Designing a minibinder against a STAS/SEC14 domain-containing protein

The target was a STAS/SEC14 domain-containing protein from a Chlorobiaceae bacterium.

Target sequence: MHTVKSDPHFLFVLMTGKVDQLSLHEAQKELMLHPDYAHKNTLWMFDEACECDFSNFVMFEMLNRIKVFFPIESSKQKAALVGVAPMHYSFLKLFCDEAEHEGLPFKVQPFHSYQEAEAWLLGHEV

Starting binder: MTIREKLEKRKKELEKKYAKKITPKIQKFLDDMLELLVNHYNKHKPQDPDDFVDEYMSELEEIGQ

Backbone model:
């Protein structure tokens, strides 16, 4: 399950329930079709109770989709990934490290909390 | 030691230390994370192998908290 909301400062994506390749794809698709996608930063929040699929397949499918569908002129944009649960954070950290080495056109960073992610998106160093 | 052997050693230590808290779901996560970490390191060699292992295993320790 997912929701996408436009906040004055960023696009907010909340993931709830079962999170797998299919649910992440649907969220990514809705986000990319949002009118603000090309000029707002994003904050992905994974609800603490999420049942996440942490497989290699999910990791690389998400990276491949971003690489294929992301606009080249997005190098200034940031995506903050929030994993309150330790299992979520550990996976998101590795995803962000993988994304960096794959040369994605925007900056991605993991956070333990919404507040840290929000601060980073608003221009504070974390 | 290979990166897999280093990670497996530390994973077993974590599993022993927190045995009472490791559910089947957490065990599957640890097993999946091992494969992800081995793949990431072998593909990118992002830093010194001991530093890489320490960085990620310290994050995984939070599961036992």
């Amino acid at each position: 399950m997912h929701t996408v909301k436009s906040d004055p400062h960023f696009l907010f994506v909340l993931m709830t329930g079962k999170v797998d390749q299919l649910s992440l794809h649907e969220a990514q698709k809705e986000l990319m079709l949002h009118p603000d996608y090309a000029h707002k930063n994003t904050l992905w929040m994974f609800d603490e109770a999420c049942e996440c699929d942490f497989s290699n397949f999910v990791m690389f499918e998400m990276l491949n989709r971003i690489k294929v569908f992301f606009p080249i002129e997005s190098s200034k944009q940031k995506a903050a990934l929030v994993g309150v649960a330790p299992m979520h954070y550990s996976f998101l950290k590795l995803f962000c490290d993988e994304a960096e080495h794959e040369g994605l056109p925007f900056k991605v960073q993991p956070f333990h909390s919404y507040q840290e992610a929000e601060a980073w998106l608003l221009g504070h160093e974390v | 030691m290979t990166i897999r052997e280093k990670l497996e050693k530390r994973k077993k230590e974590l599993e022993k230390k927190y045995a009472k808290k490791i559910t089947p779901k957490i065990q599957k996560f640890l097993d999946d994370m091992l494969e992800l970490l081995v793949n990431h390191y072998n593909k990118h060699k992002p830093q010194d192998p001991d530093d890489f292992v320490d960085e990620y295993m310290s994050e995984l320790e939070e599961i036992g908290q």

Every structure and effect described here came from a predictive model, and none was measured.

The first mutant, Y56A, was far less likely to bind than the starting design, by the model. Tyr56, on the binder's third helix, had lain against target Lys93 and Leu94 and hydrogen-bonded to Asp97. Alanine kept no steady contact, which suggested that the ring, its hydroxyl or both were important.

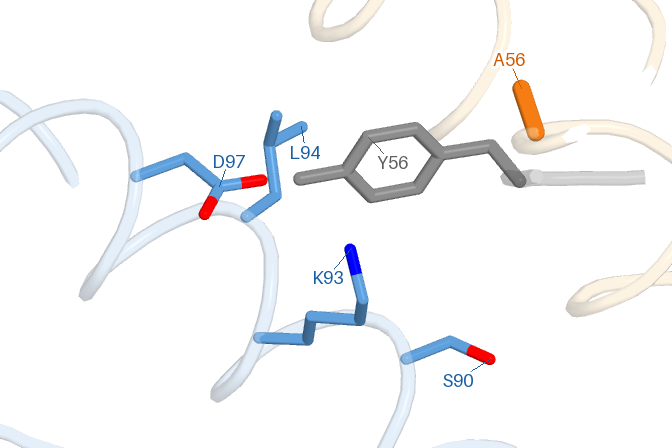
Y56A near target Ser90, Lys93, Leu94 and Asp97, with the old side chain in gray, the new one in orange and target residues in blue. Each close-up shows one of several predicted models, with close polar atoms joined by dashes; the text counts only contacts that most of the models share.

Y56K, also made from the starting design, was predicted to weaken binding. The lysine formed a salt bridge with target Asp97, but lost the ring's packing and brought a positive charge close to target Lys93. Salt bridges elsewhere also shifted. An ion pair apparently could not replace all that tyrosine supplied.

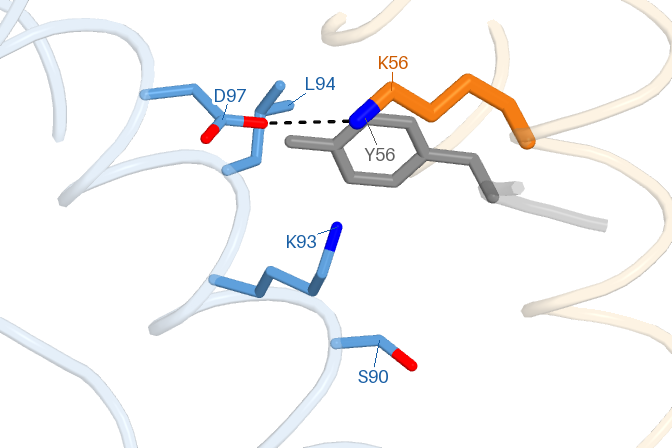
Y56K beside target Ser90, Lys93, Leu94 and Asp97.

The calculation disfavored I26S, in the binder's second helix. Isoleucine and serine both only grazed target Met87, so the contacts did not explain the result. A small polar residue may have given the helix less support.

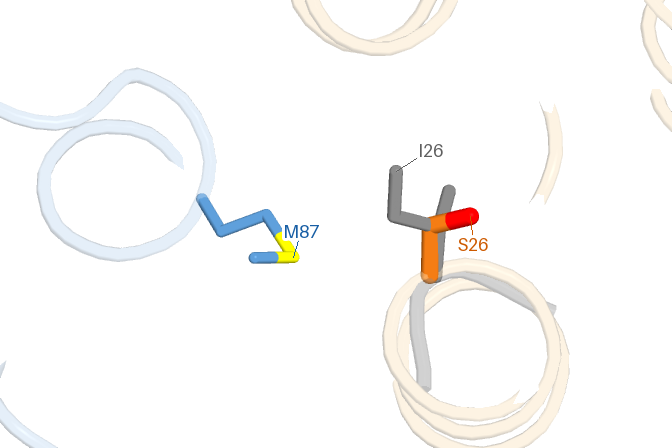
I26S with target Met87.

For F29Y, on the same helix, the predicted effect was negative. Both rings rested against target Phe54 and Met87, leaving no obvious cause. The added hydroxyl may have been costly to bury between nonpolar side chains.

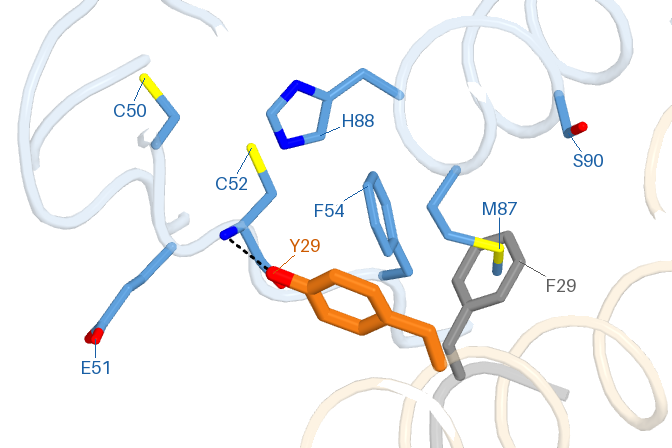
F29Y among target residues including Phe54, Met87 and Ser90.

The double mutant I26K+F29N was less likely to bind, by the model. Binder Asn29 kept target Met87 but lost Phe54, and binder Lys26 found no steady partner. Binder Asp32 also came near the like charge of target Asp53. Lost nonpolar surface was a plausible cause, though the share of each change was unknown.

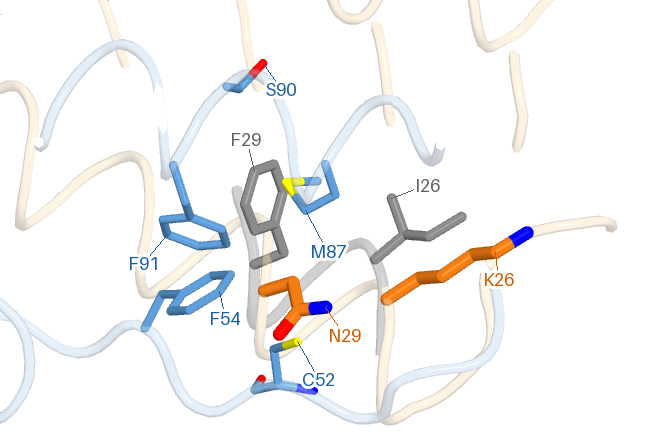
I26K+F29N near target Phe54, Met87, Ser90 and Phe91.

E35L left predicted binding about the same, and the starting design was retained. Glu35, on the binder's second helix, had only brushed target Asn56, and leucine made no lasting contact. Binder Asp32 lost its contact with target Phe54 at no evident cost.

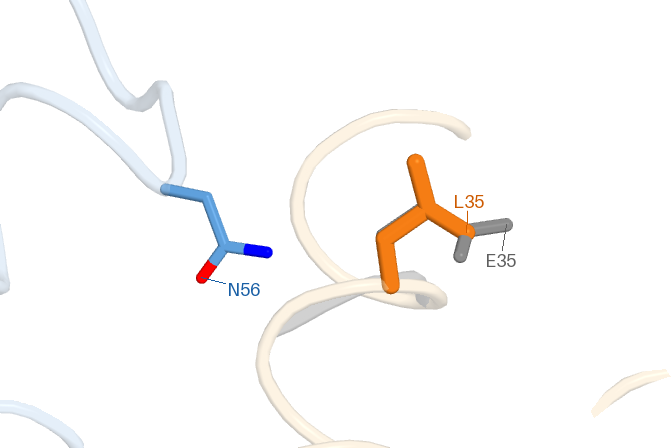
E35L with target Asn56.

M33K was strongly disfavored by the calculation. Met33, in the binder's second helix, had nestled against target Ser90 and Phe91. The mutant could not be placed reliably on the target, so its contacts were unknown. Lysine resembles methionine in length and flexibility, which pointed to its charge as the difficulty.

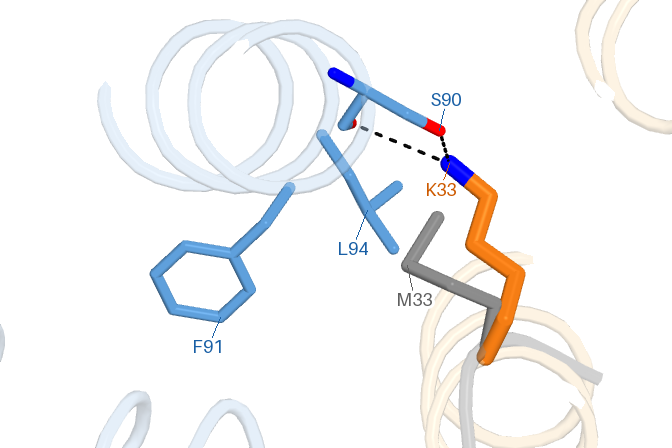
M33K with target Ser90, Phe91 and Leu94.

The predicted effect of H44Y was neutral, and the change was not kept. His44, late in the binder's second helix, had hydrogen-bonded to target Glu98 and touched His101. Tyrosine lay against target Glu98, His101 and Glu102 and hydrogen-bonded to the glutamates. The added bonding may merely have replaced bonds to water.

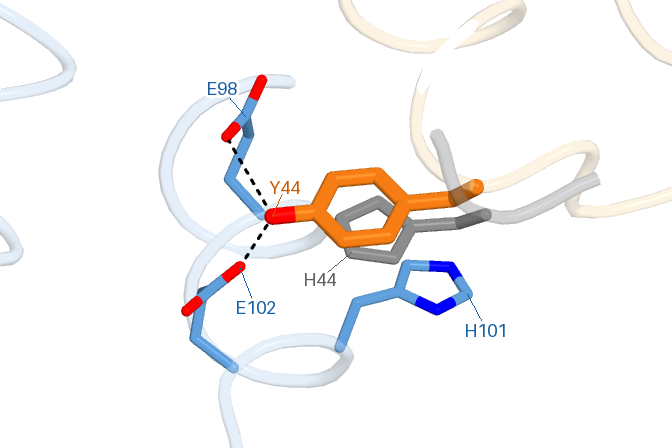
H44Y beside target Glu98, His101 and Glu102.

M57Y was predicted to strengthen binding, and this mutant became the best design so far. Neither methionine nor tyrosine at this third-helix position made steady contact with the target, but binder Leu60 now met target Ser90. The benefit was presumably indirect, perhaps through the way the binder's helices sat together.

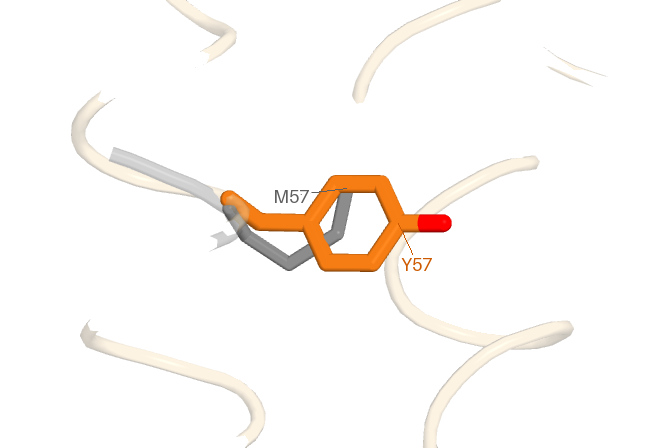
M57Y, with no target residue close enough to be drawn.

Added to the M57Y design, L37K had a large negative predicted effect. Leu37, on the binder's second helix, had leaned on target Leu94, and lysine still did so. However, binder Met33 lost target Leu94, and binder Glu55 lost its packing against target Lys93. A charge beside the nonpolar patch probably cost more than new contacts elsewhere returned.

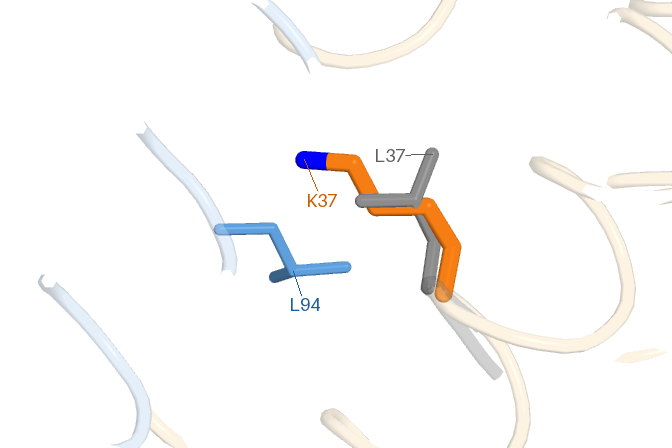
L37K with target Leu94.

I63V made no appreciable difference to the prediction and was set aside. Ile63, near the end of the binder's third helix, had touched target Met87, while valine reached Pro86 as well. Binder Lys25 gained contact with target Met87 as binder Leu60 lost Ser90, and these small shifts may have balanced out.

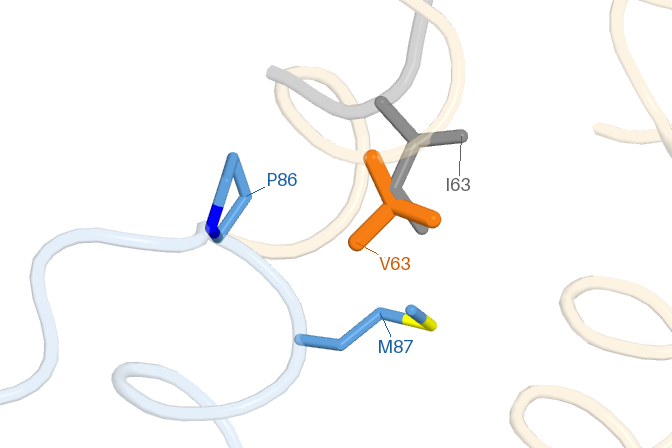
I63V beside target Pro86 and Met87.

By the model, P46F+L60A was much less likely to bind. Binder Pro46, in a loop, had skimmed target His101, and binder Leu60 had rested on target Ser90. No dependable arrangement of the complex emerged. Either an altered loop or the loss of leucine's bulk could have been responsible.

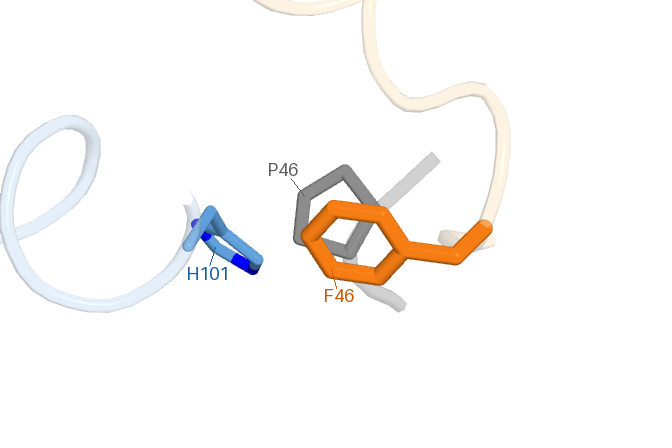
The P46F change with target His101.

E62I was disfavored by the calculation. Both side chains at this third-helix position contacted target Pro86, but binder Leu60 no longer reached target Ser90. That contact had also vanished harmlessly in I63V, so it was an incomplete explanation. The position may suit a long polar side chain better than a branched nonpolar one.

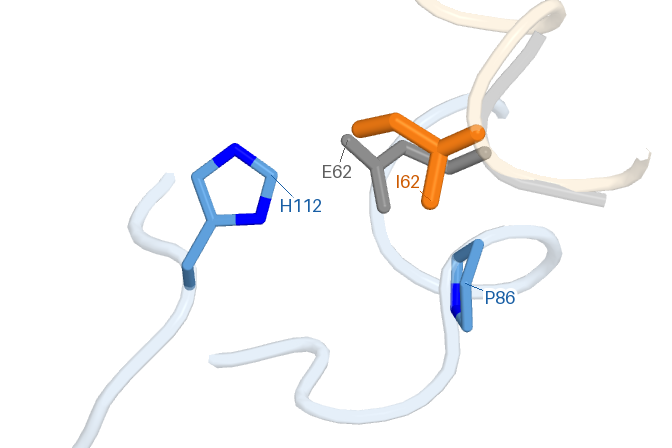
E62I near target Pro86 and His112.

L37V was predicted to weaken binding greatly. Binder Leu37 had met target Leu94, whereas the valine mutant had no reliable placement. Valine is shorter and less suited to a helix. Taken with L37K, this suggested that the position needed leucine's shape as well as its nonpolar character.

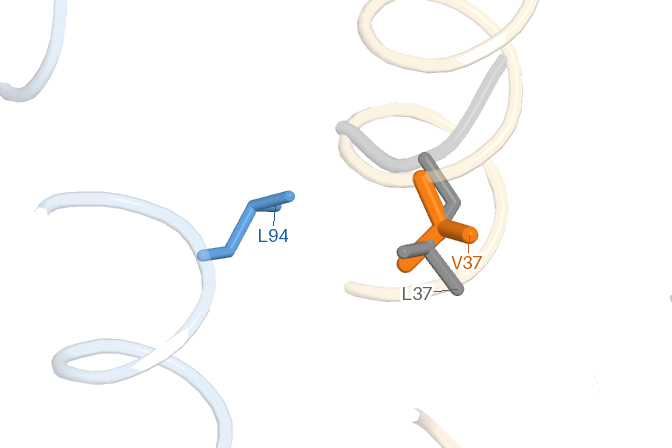
L37V with target Leu94.

The calculation heavily disfavored L36R+L37V. Binder Leu36 had sat among target Phe54, Asn56, Met59, Phe91 and Leu94, a largely nonpolar setting for an arginine to enter. The mutant's position on the target was uncertain. Since L37V alone had a similar result, the effect of the arginine could not be judged.

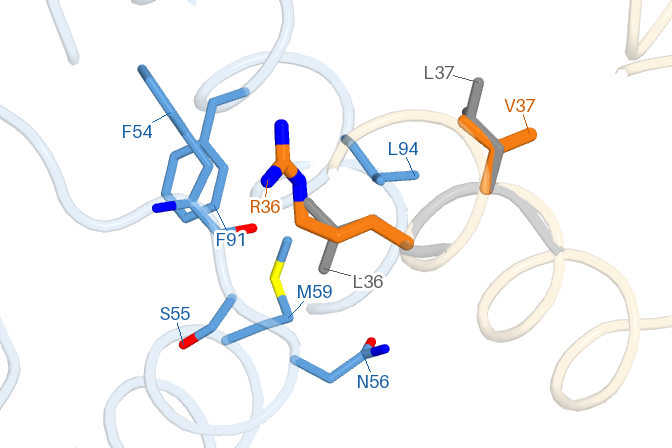
L36R+L37V laid onto the earlier design's pose, near target Phe54, Met59, Phe91 and Leu94.

For L60I+I63L, the predicted effect was negative. Binder Ile60 lost the contact with target Ser90, and binder Leu63 left Met87 and only grazed Pro86. Binder Glu59 and Glu62 also parted from target Tyr89 and Pro86, respectively. Together, these changes in branching seemed to loosen the end of the third helix from the target.

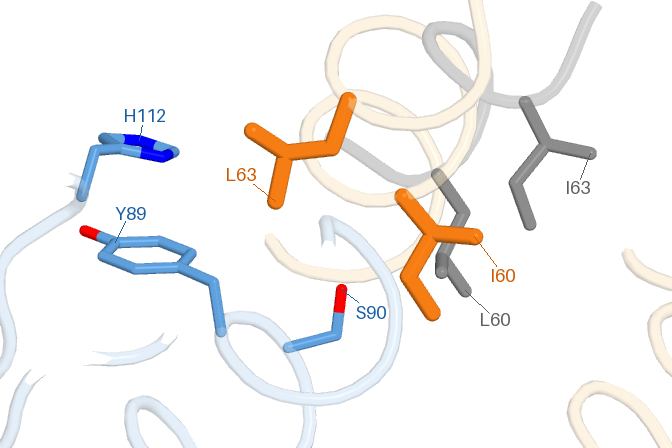
L60I+I63L near target Tyr89, Ser90 and His112, with the old binder laid onto the new pose.

F29H was favored by the calculation and joined M57Y in the best design so far. Histidine gave up phenylalanine's contact with target Phe54 but stayed against Met87, hydrogen-bonding to its backbone and to target Ser90. Binder Lys25 gained a salt bridge with target Glu51, and binder Ile26 settled against Met87. Tyrosine and asparagine had not made these hydrogen bonds, so the advantage probably lay in how the histidine ring placed its polar atoms.

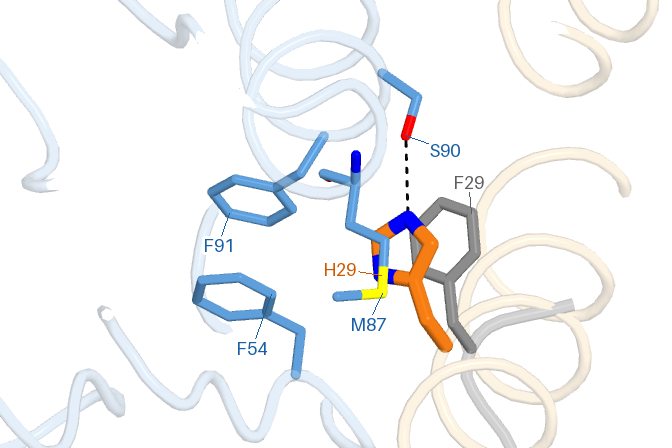
F29H among target Phe54, Met87, Ser90 and Phe91.

L36K made that design far less likely to bind, by the model. Binder Leu36 had been lying against target Phe57 and Phe91. Lysine touched target Phe54 and Phe91 and hydrogen-bonded to the backbone of Phe54 and Phe57, while binder Asp32 lost its contact with Phe54. The new bonds probably did not repay the cost of taking a charge out of water.

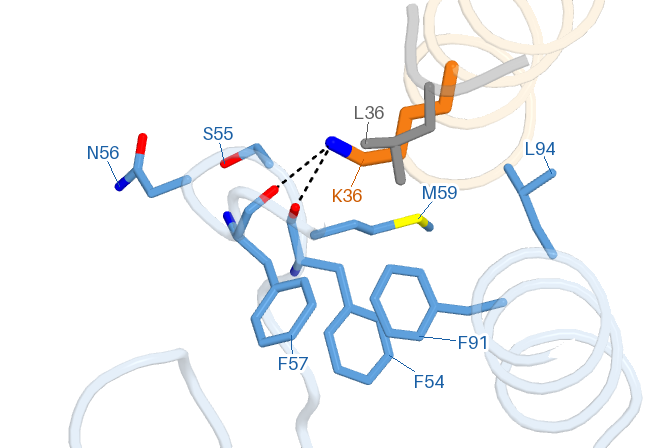
L36K among target residues including Phe54, Phe57, Met59 and Phe91.

N39L+E62K had a positive predicted effect, and both changes were kept. Neither asparagine nor leucine at position 39, on the binder's second helix, steadily touched the target, and binder Lys62 met target Pro86 as glutamate had. No new contact explained the gain. Leucine may have stabilized its helix, or lysine may have improved the charge balance, but neither was tested alone.

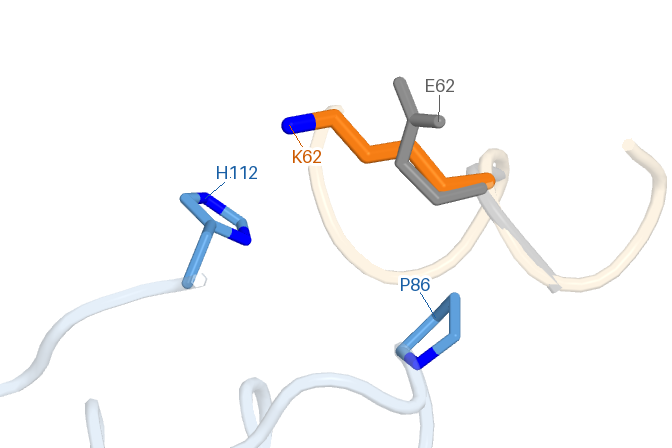
The E62K change near target Pro86 and His112.

The best design overall carried F29H+N39L+M57Y+E62K and was far more likely to bind than the starting design, by the model. Its interface was predicted with confidence.

Final binder: MTIREKLEKRKKELEKKYAKKITPKIQKHLDDMLELLVLHYNKHKPQDPDDFVDEYYSELEKIGQ

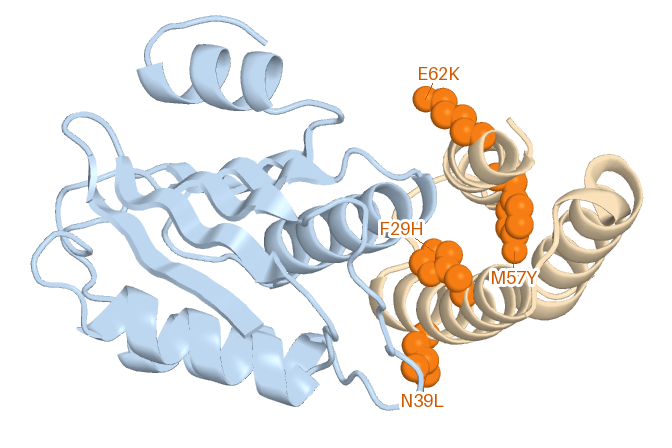
The whole final complex, with the target in pale blue, the binder in pale orange and side chains that differ from the start as orange spheres.

The predictions favored a binder with a nonpolar center, in which Met33, Leu36 and Leu37 covered target Phe91 and Leu94. Beside it, binder Tyr56 offered both a ring for target Lys93 and Leu94 and a hydrogen bond to Asp97. At binder position 29 they favored histidine, able to bond to target Ser90 and the Met87 backbone. Target Met87 was also met by isoleucine at binder position 26 and by isoleucine or valine at 63. Binder Tyr57, and Leu39 together with Lys62, were favored without making new target contacts of their own.

Around this center, the modelled complex paired binder Lys25 with target Glu51, binder Lys28 with target Asp53, and binder Lys43 with target Glu98 and Glu102, while binder His40 hydrogen-bonded to Glu98. These positions were not varied, so their worth was untested. The predictions argued against lysine at binder positions 33, 36 and 37, valine at 37, loss of the ring at 56, serine at 26, tyrosine at 29, isoleucine at 62, and exchanging the residues at 60 and 63. Above all, they favored keeping the center uncharged and closely fitted, with salt bridges left to the rim.